The target was the HicA-like toxin of the HicAB toxin-antitoxin system.

Target sequence: MSKFEKLLLKVLSGKSDKNLSISDLKTLLTQLGFQDRGGAGSHTIYKRDEIPEMINIQSTKDGKAKPYQVKQIREIIIYYKLSKQ

Starting minibinder sequence: HPELAKIVFKVMGPPAKAYESDDGGALYAYLSGDIYINVFIDEIEMIAEVFVFRGDEQIYLKTTDKKKLEEILRLVKRASEGDEEALEELKKLQ

Predicted complex (target, then binder):
Amino acid sequence: MSKFEKLLLKVLSGKSDKNLSISDLKTLLTQLGFQDRGGAGSHTIYKRDEIPEMINIQSTKDGKAKPYQVKQIREIIIYYKLSKQ
Amino acid sequence: HPELAKIVFKVMGPPAKAYESDDGGALYAYLSGDIYINVFIDEIEMIAEVFVFRGDEQIYLKTTDKKKLEEILRLVKRASEGDEEALEELKKLQ
Repeated sequence: MSKFEKLLLKVLSGKSDKNLSISDLKTLLTQLGFQDRGGAGSHTIYKRDEIPEMINIQSTKDGKAKPYQVKQIREIIIYYKLSKQ
Repeated sequence: HPELAKIVFKVMGPPAKAYESDDGGALYAYLSGDIYINVFIDEIEMIAEVFVFRGDEQIYLKTTDKKKLEEILRLVKRASEGDEEALEELKKLQ
């Protein structure tokens, strides 16, 4: 499996939400077609045409994603069927 | 005890989407007309961050003060209902 496929499966499983890196989530979002729109403070905003939700990634001192951010990403992937691209 | 979340729900009402985790972190999203709102909270650190997006415009406010959070959110609520003066006041608070 590719790194992309492994990251996607980790996110979809819901069992790794406390153990995903911000860097890996940013890579996953880019590969899913989201564009970095900049941000403010510790946040980076990702947007994709035809998807009204914005994904807002907050950086952390330890480089790990916040679990609620992983939840948001998972729900968007499932709702818009992005895993079947 | 979700102190920040209670303020968010009191002022803004139920969000279009809520993403909560057991570490005290949460994201509440509101969509109203052409305005998109993200409210991030950390109940452990007592930090709130508010984003307001309209087209290419972005407003970002951060506070650790519950009274200031309520003030910000009341302006955000008014802006989401079309009050341009509230939107301008938010820009001044940045």

All structures and binding outcomes described here were predicted by computation, and none was measured.

## Mutant 1: E20L and E49Y

The predicted affinity of the E20L/E49Y mutant came out far behind that of the starting design, which remained the incumbent. Binder E20, on strand 1, had hydrogen bonded through its backbone to target K71. Binder E49, on strand 4, had rested against target H43 and hydrogen bonded to target H43 and Q58. The mutant could not be placed reliably on the target, so its contacts were unknown.

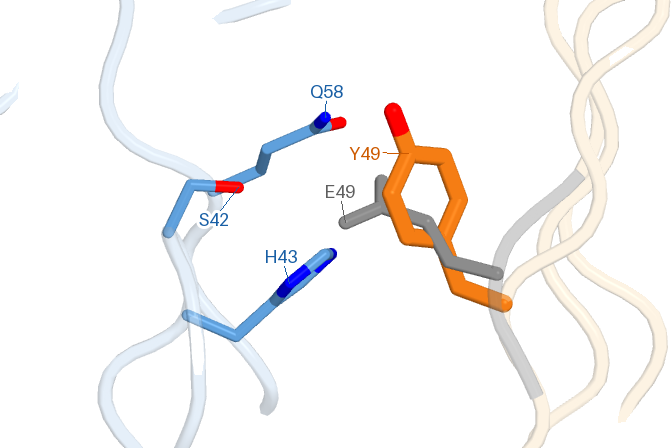
E49Y beside target S42, H43 and Q58, with the old side chain gray, the new one orange and target residues blue. These views use one predicted model apiece and draw its polar contacts as dashes; the description keeps to bonds found in a majority of the models.

## Mutant 2: D22W and E49Y

When D22W and E49Y were modeled, the complex was greatly destabilized, and again no trustworthy binding geometry emerged. Tryptophan removed the charge with which binder loop residue D22 had paired with target K18. Since this mutant and the previous one shared E49Y, a bulky ring may have fitted poorly beside target H43, although that change was never tested alone.

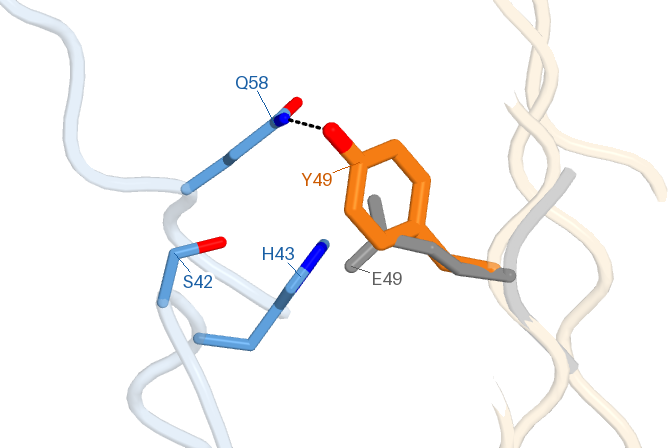
E49Y with target S42, H43 and Q58.

## Mutant 3: Y19H and Y60N

With Y19H and Y60N, the modeled association seemed to deteriorate. Binder Y19 had lain across the target's helical residues Y68, K71, Q72 and E75. The smaller histidine added a hydrogen bond to target E75 but no longer reached Y68. On strand 5, binder Y60 had covered target A40 and G41, whereas asparagine only grazed A40. Lost aromatic packing at either site could have explained the decline.

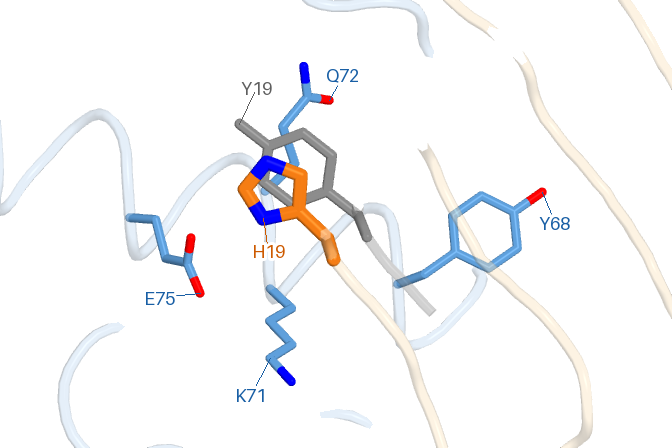
Y19H among target Y68, K71, Q72 and E75.

## Mutant 4: Y19T and L27F

Against the incumbent, the Y19T/L27F mutant was predicted to bind more weakly. Threonine at binder position 19 kept target K71 and Q72 and hydrogen bonded to E75, but lost Y68. On binder strand 2, F27 added target Q72 to the leucine's contact with Y68. A polar bond again appeared a poor exchange for tyrosine's broad face, though L27F may have shared the blame.

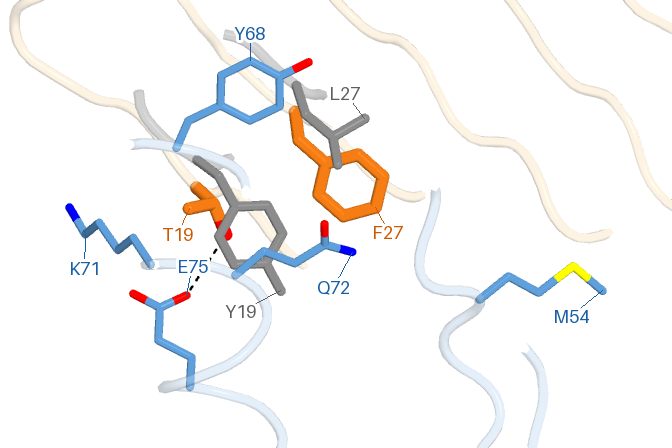
Y19T and L27F with target M54, Y68, K71, Q72 and E75.

## Mutant 5: D22V and N38K

With D22V and N38K present, the binder's hold was expected to loosen. Valine gave up the salt bridge to target K18 and found no lasting partner. Binder N38 had only brushed target N56, while the longer lysine hydrogen bonded to it and to the backbone of target M54. Binder E49 also stopped packing against target H43. The new bonds apparently did not cover these losses.

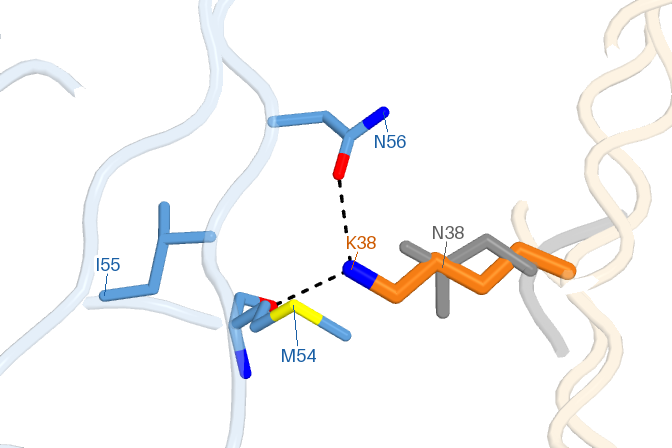
N38K near target M54, I55 and N56.

## Mutant 6: F40I

The computed affinity of the F40I mutant, set against the incumbent, came out far ahead. Binder F40, on strand 3, had touched target H43, N56 and Y68, and isoleucine kept N56 and Y68 while releasing H43. No new contact explained the gain, but a compact, branched side chain may have suited both the strand and the available space better than a ring. This mutant became the incumbent.

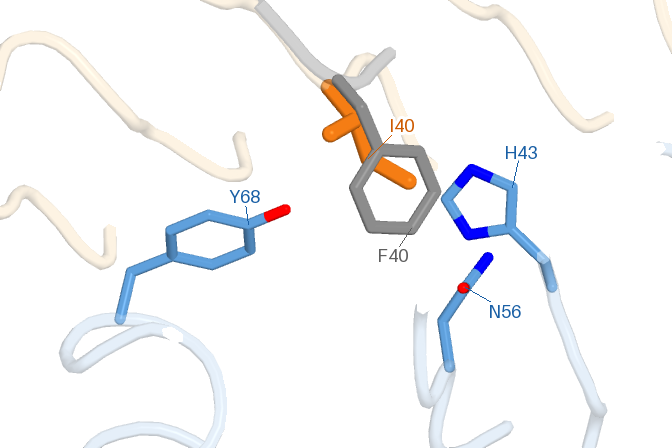
F40I with target H43, N56 and Y68.

## Mutant 7: Y19R and F51S

When Y19R and F51S were modeled, the complex was severely destabilized, and the binder had no dependable placement. Binder Y19 had covered the target helix, and binder F51, on strand 4, had pressed against target A40, H43 and I45. Replacing these rings with a charged chain and a small polar one probably stripped away important packing, though their separate effects were unknown.

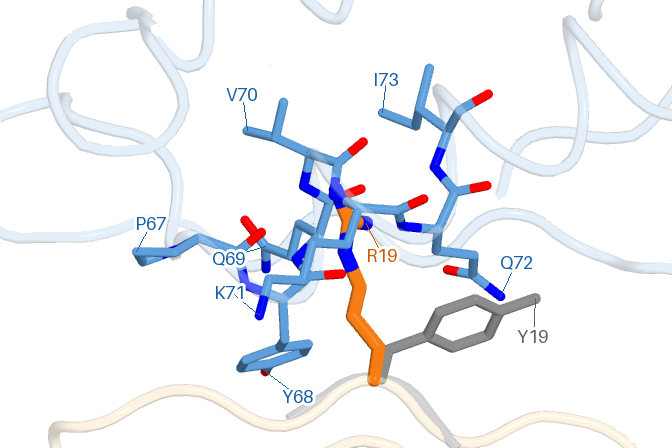
Y19R laid onto the incumbent's pose, with target residues P67 through I73.

## Mutant 8: K17I and F53M

With K17I and F53M, the predicted association deteriorated sharply. In the incumbent, binder K17 formed a salt bridge with target E75, which isoleucine could not replace. Methionine at binder position 53 still met target I45 and M54, as phenylalanine had, but binder Q58 lost its hydrogen bond to the backbone of target G39. Both the missing charge and the exchange of a rigid ring for a flexible chain were plausible causes.

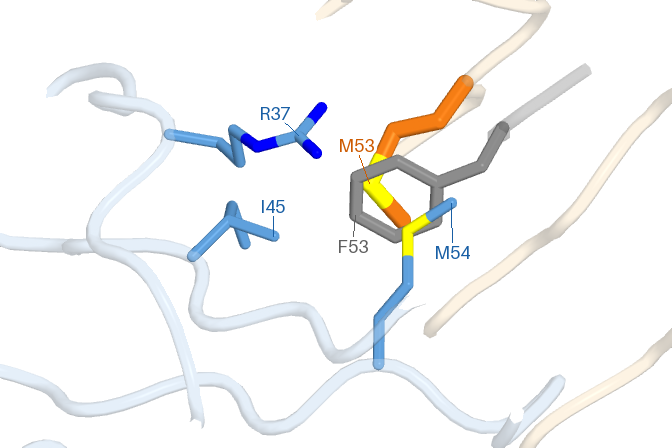
F53M beside target R37, I45 and M54.

## Mutant 9: L27F and Y36T

The L27F/Y36T mutant and the incumbent were predicted to bind about equally. Binder F27 reached target N56 and Q72 as well as Y68, while shrinking binder Y36 on strand 3 kept target M54 but lost E53. Elsewhere, binder N38 gained hydrogen bonds to target M54 and N56, and binder K17 lost its salt bridge. Gains and losses seemed to cancel, and neither change was kept.

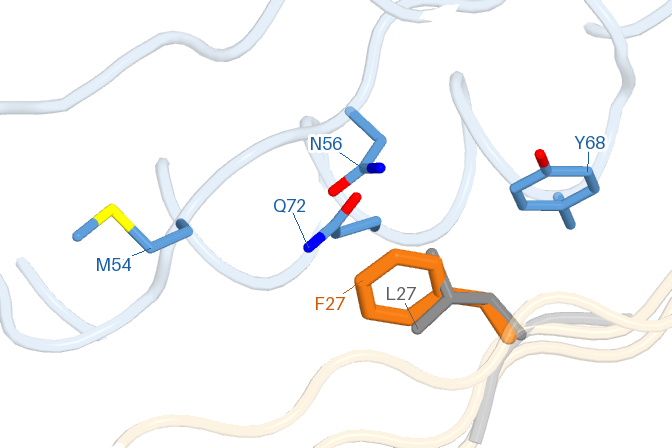
L27F with target M54, N56, Y68 and Q72.

## Mutant 10: A26L and F51V

Once A26L and F51V were present, the binder's modeled hold loosened greatly. Binder A26 had only skimmed target Y68, and leucine made no persistent contact. Valine at binder position 51 touched target M54 instead of A40, H43 and I45, and neighboring binder F53 also slipped off I45. Valine was probably too short to span that patch, although A26L could have contributed.

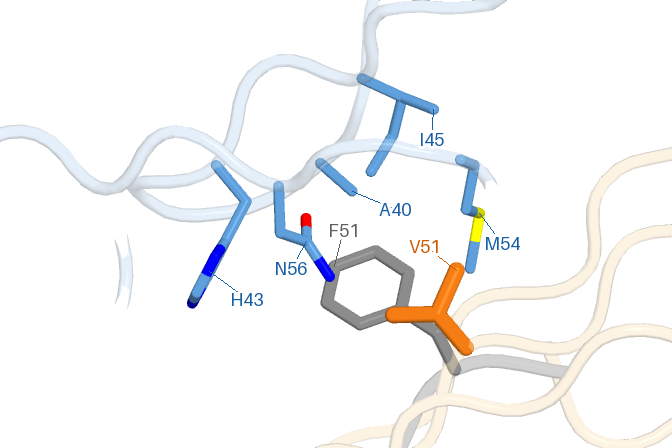
F51V among target A40, H43, I45, M54 and N56.

## Mutant 11: E20Q and F53L

The predicted affinity of the E20Q/F53L mutant came out behind the incumbent's. Binder Q20 preserved the backbone hydrogen bond to target K71, which needed no particular side chain. Binder L53 kept target M54 but traded I45 for K47, and the bond from binder Q58 to target G39 disappeared. This pointed, without proof, to the loss of the ring at position 53.

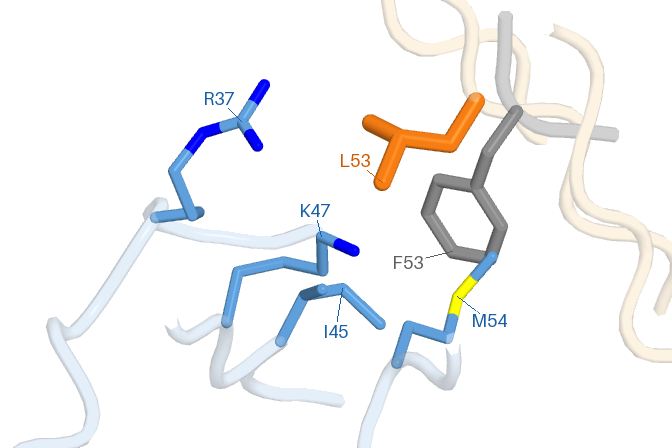
F53L with target R37, I45, K47 and M54.

## Mutant 12: E57I

When E57I was modeled, the stability of the complex was essentially unaffected. Binder E57, on strand 5, had made only glancing contact with target R37, and isoleucine had no regular partner. Binder Q58 again lost its bond to target G39, which suggested that this bond mattered little and was unlikely to explain the earlier declines. The incumbent stayed.

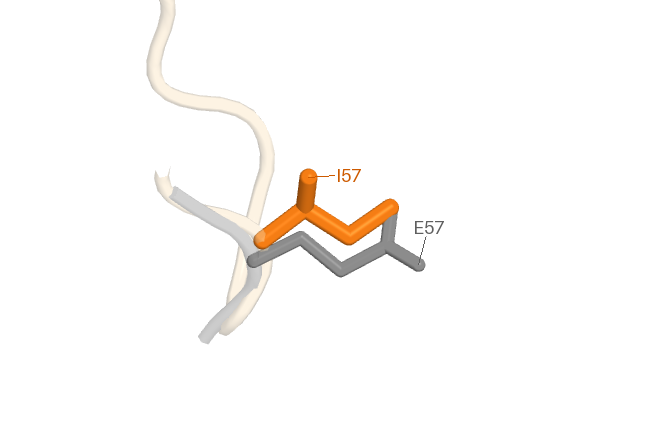
E57I, with no target residue near enough to be drawn.

## Mutant 13: A16W and I41V

With A16W and I41V, the computed association seemed to improve. Binder A16, on strand 1, had made no stable contact, but the large tryptophan ring reached target E53. Binder position 41 stayed off the target with either side chain. The new packing may have outweighed several losses, including binder K17's bridge to target E75 and binder Y19's contact with target Y68, though I41V could have helped indirectly. Both changes were carried forward.

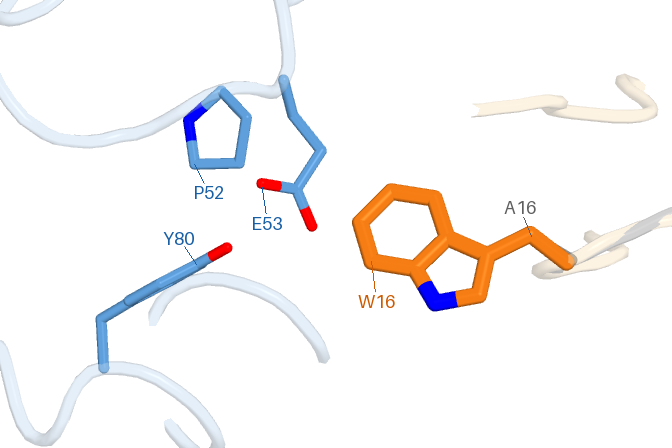
A16W near target P52, E53 and Y80.

## Mutant 14: A29T and E49T

Compared with the incumbent, the A29T/E49T mutant was predicted to bind more tightly. Binder position 29 had no consistent target contact before or after. Binder T49 still leaned on target H43 but lacked glutamate's hydrogen bonds to target H43 and Q58. Meanwhile, binder Y19 regained target Y68, and binder L27 reached target Q72. The shorter, strand-favoring T49 may have let the sheet settle better, but neither change was isolated. Both entered the incumbent.

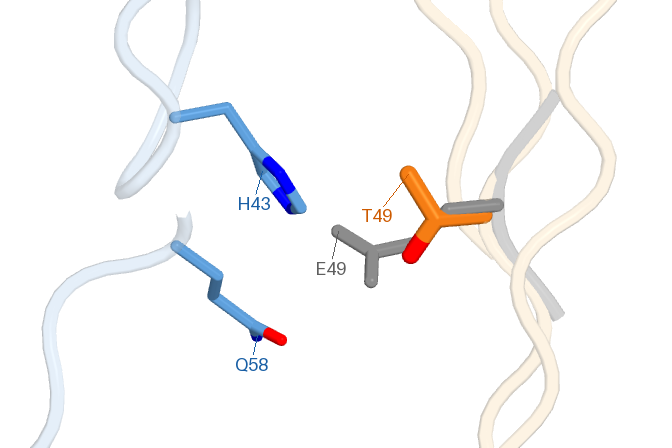
E49T beside target H43 and Q58.

## Mutant 15: D23K and Y36F

With D23K and Y36F in place, the binder's grip was predicted to loosen. Binder loop residue D23 had scarcely reached target P67, and lysine made no lasting contact. Binder F36 still lay against target E53 and M54 but lost the tyrosine's hydrogen bond to target Q72. The missing hydroxyl was a likely cause, though the loop's charge reversal could also have mattered.

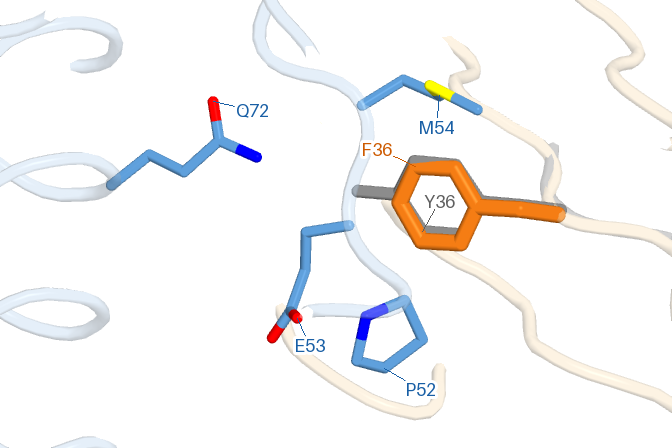
Y36F with target P52, E53, M54 and Q72.

## Mutant 16: L27F

The modeled affinity of the L27F mutant came out far behind the incumbent's. Phenylalanine added target N56 to the leucine's contacts with Y68 and Q72, but binder I40 lost target N56 and binder S21 lost target P67. The ring appeared to crowd its neighbors. Its tolerance in mutant 9 may have reflected room left by Y36T, although the designs also differed elsewhere.

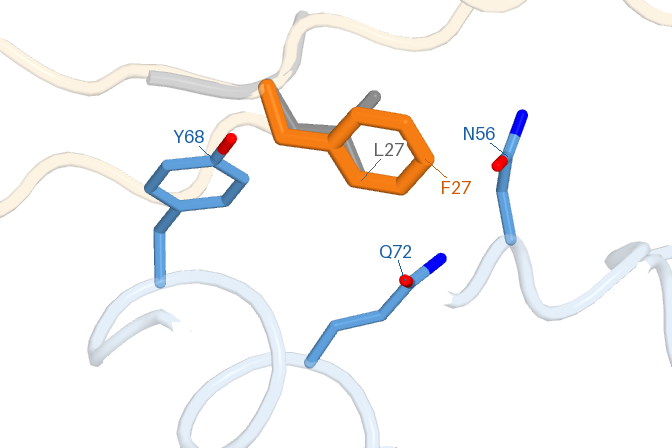
L27F among target N56, Y68 and Q72.

## Mutant 17: Y19R and E20K

When Y19R and E20K were modeled, the complex was strongly destabilized. Binder R19 formed salt bridges with target E53 and E75 but abandoned Y68, and binder K20 lost the backbone bond to target K71. The binder shifted, breaking its K17 bridge to target E53 and its F51 contact with target N56. Lost aromatic packing and added positive charge near target K71 may both have unseated it.

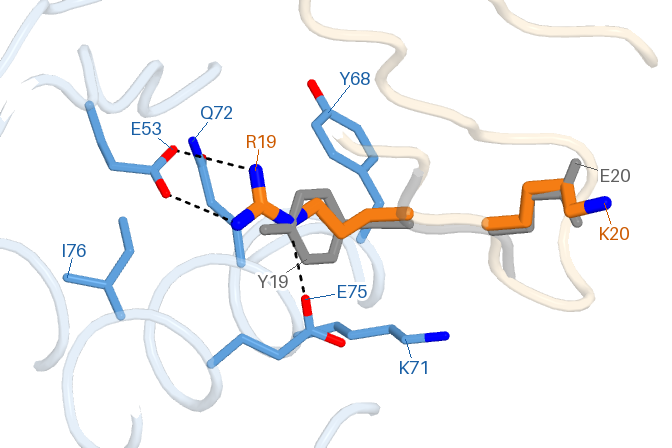
Y19R and E20K with target E53, Y68, K71, Q72, E75 and I76.

## What the predictions favored

The best design was mutant 14, which carried A16W, A29T, F40I, I41V and E49T and was predicted to bind far better than the start.

Final sequence: HPELAKIVFKVMGPPWKAYESDDGGALYTYLSGDIYINVIVDEIEMIATVFVFRGDEQIYLKTTDKKKLEEILRLVKRASEGDEEALEELKKLQ

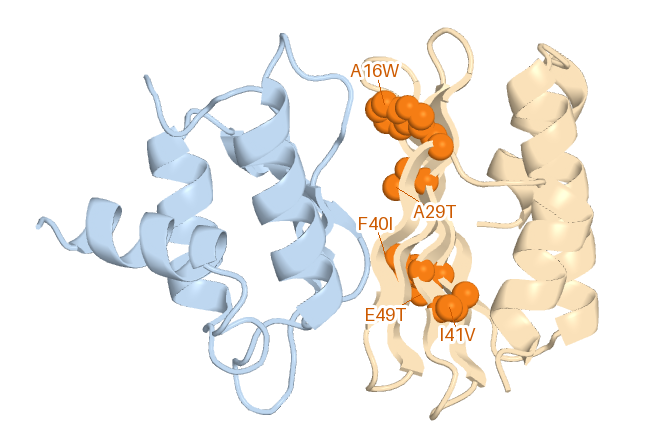
The final complex, with the target pale blue, the binder pale orange and side chains differing from the start as orange spheres.

The predictions favored a binder sheet bearing aromatic side chains: Y19 across the target helix from Y68 to E75, F51 and F53 over the target strands around I45, and Y60 on target A40 and G41. Binder W16 and Y36 covered target E53, with Y36 also hydrogen bonding to target Q72. Binder K17 and D22 supplied charges opposite to target E53 and K18, and the backbone of binder E20 held target K71. Most of these preferences were inferred from paired changes.

Near target H43, N56 and Y68, the models preferred compact side chains, namely binder L27, I40 and, less certainly, T49. They generally disfavored rings at those positions, smaller or charged replacements for binder Y19, F51 and F53, and removal of the charge at binder D22. Extra contacts tended not to improve predicted binding when they displaced existing packing.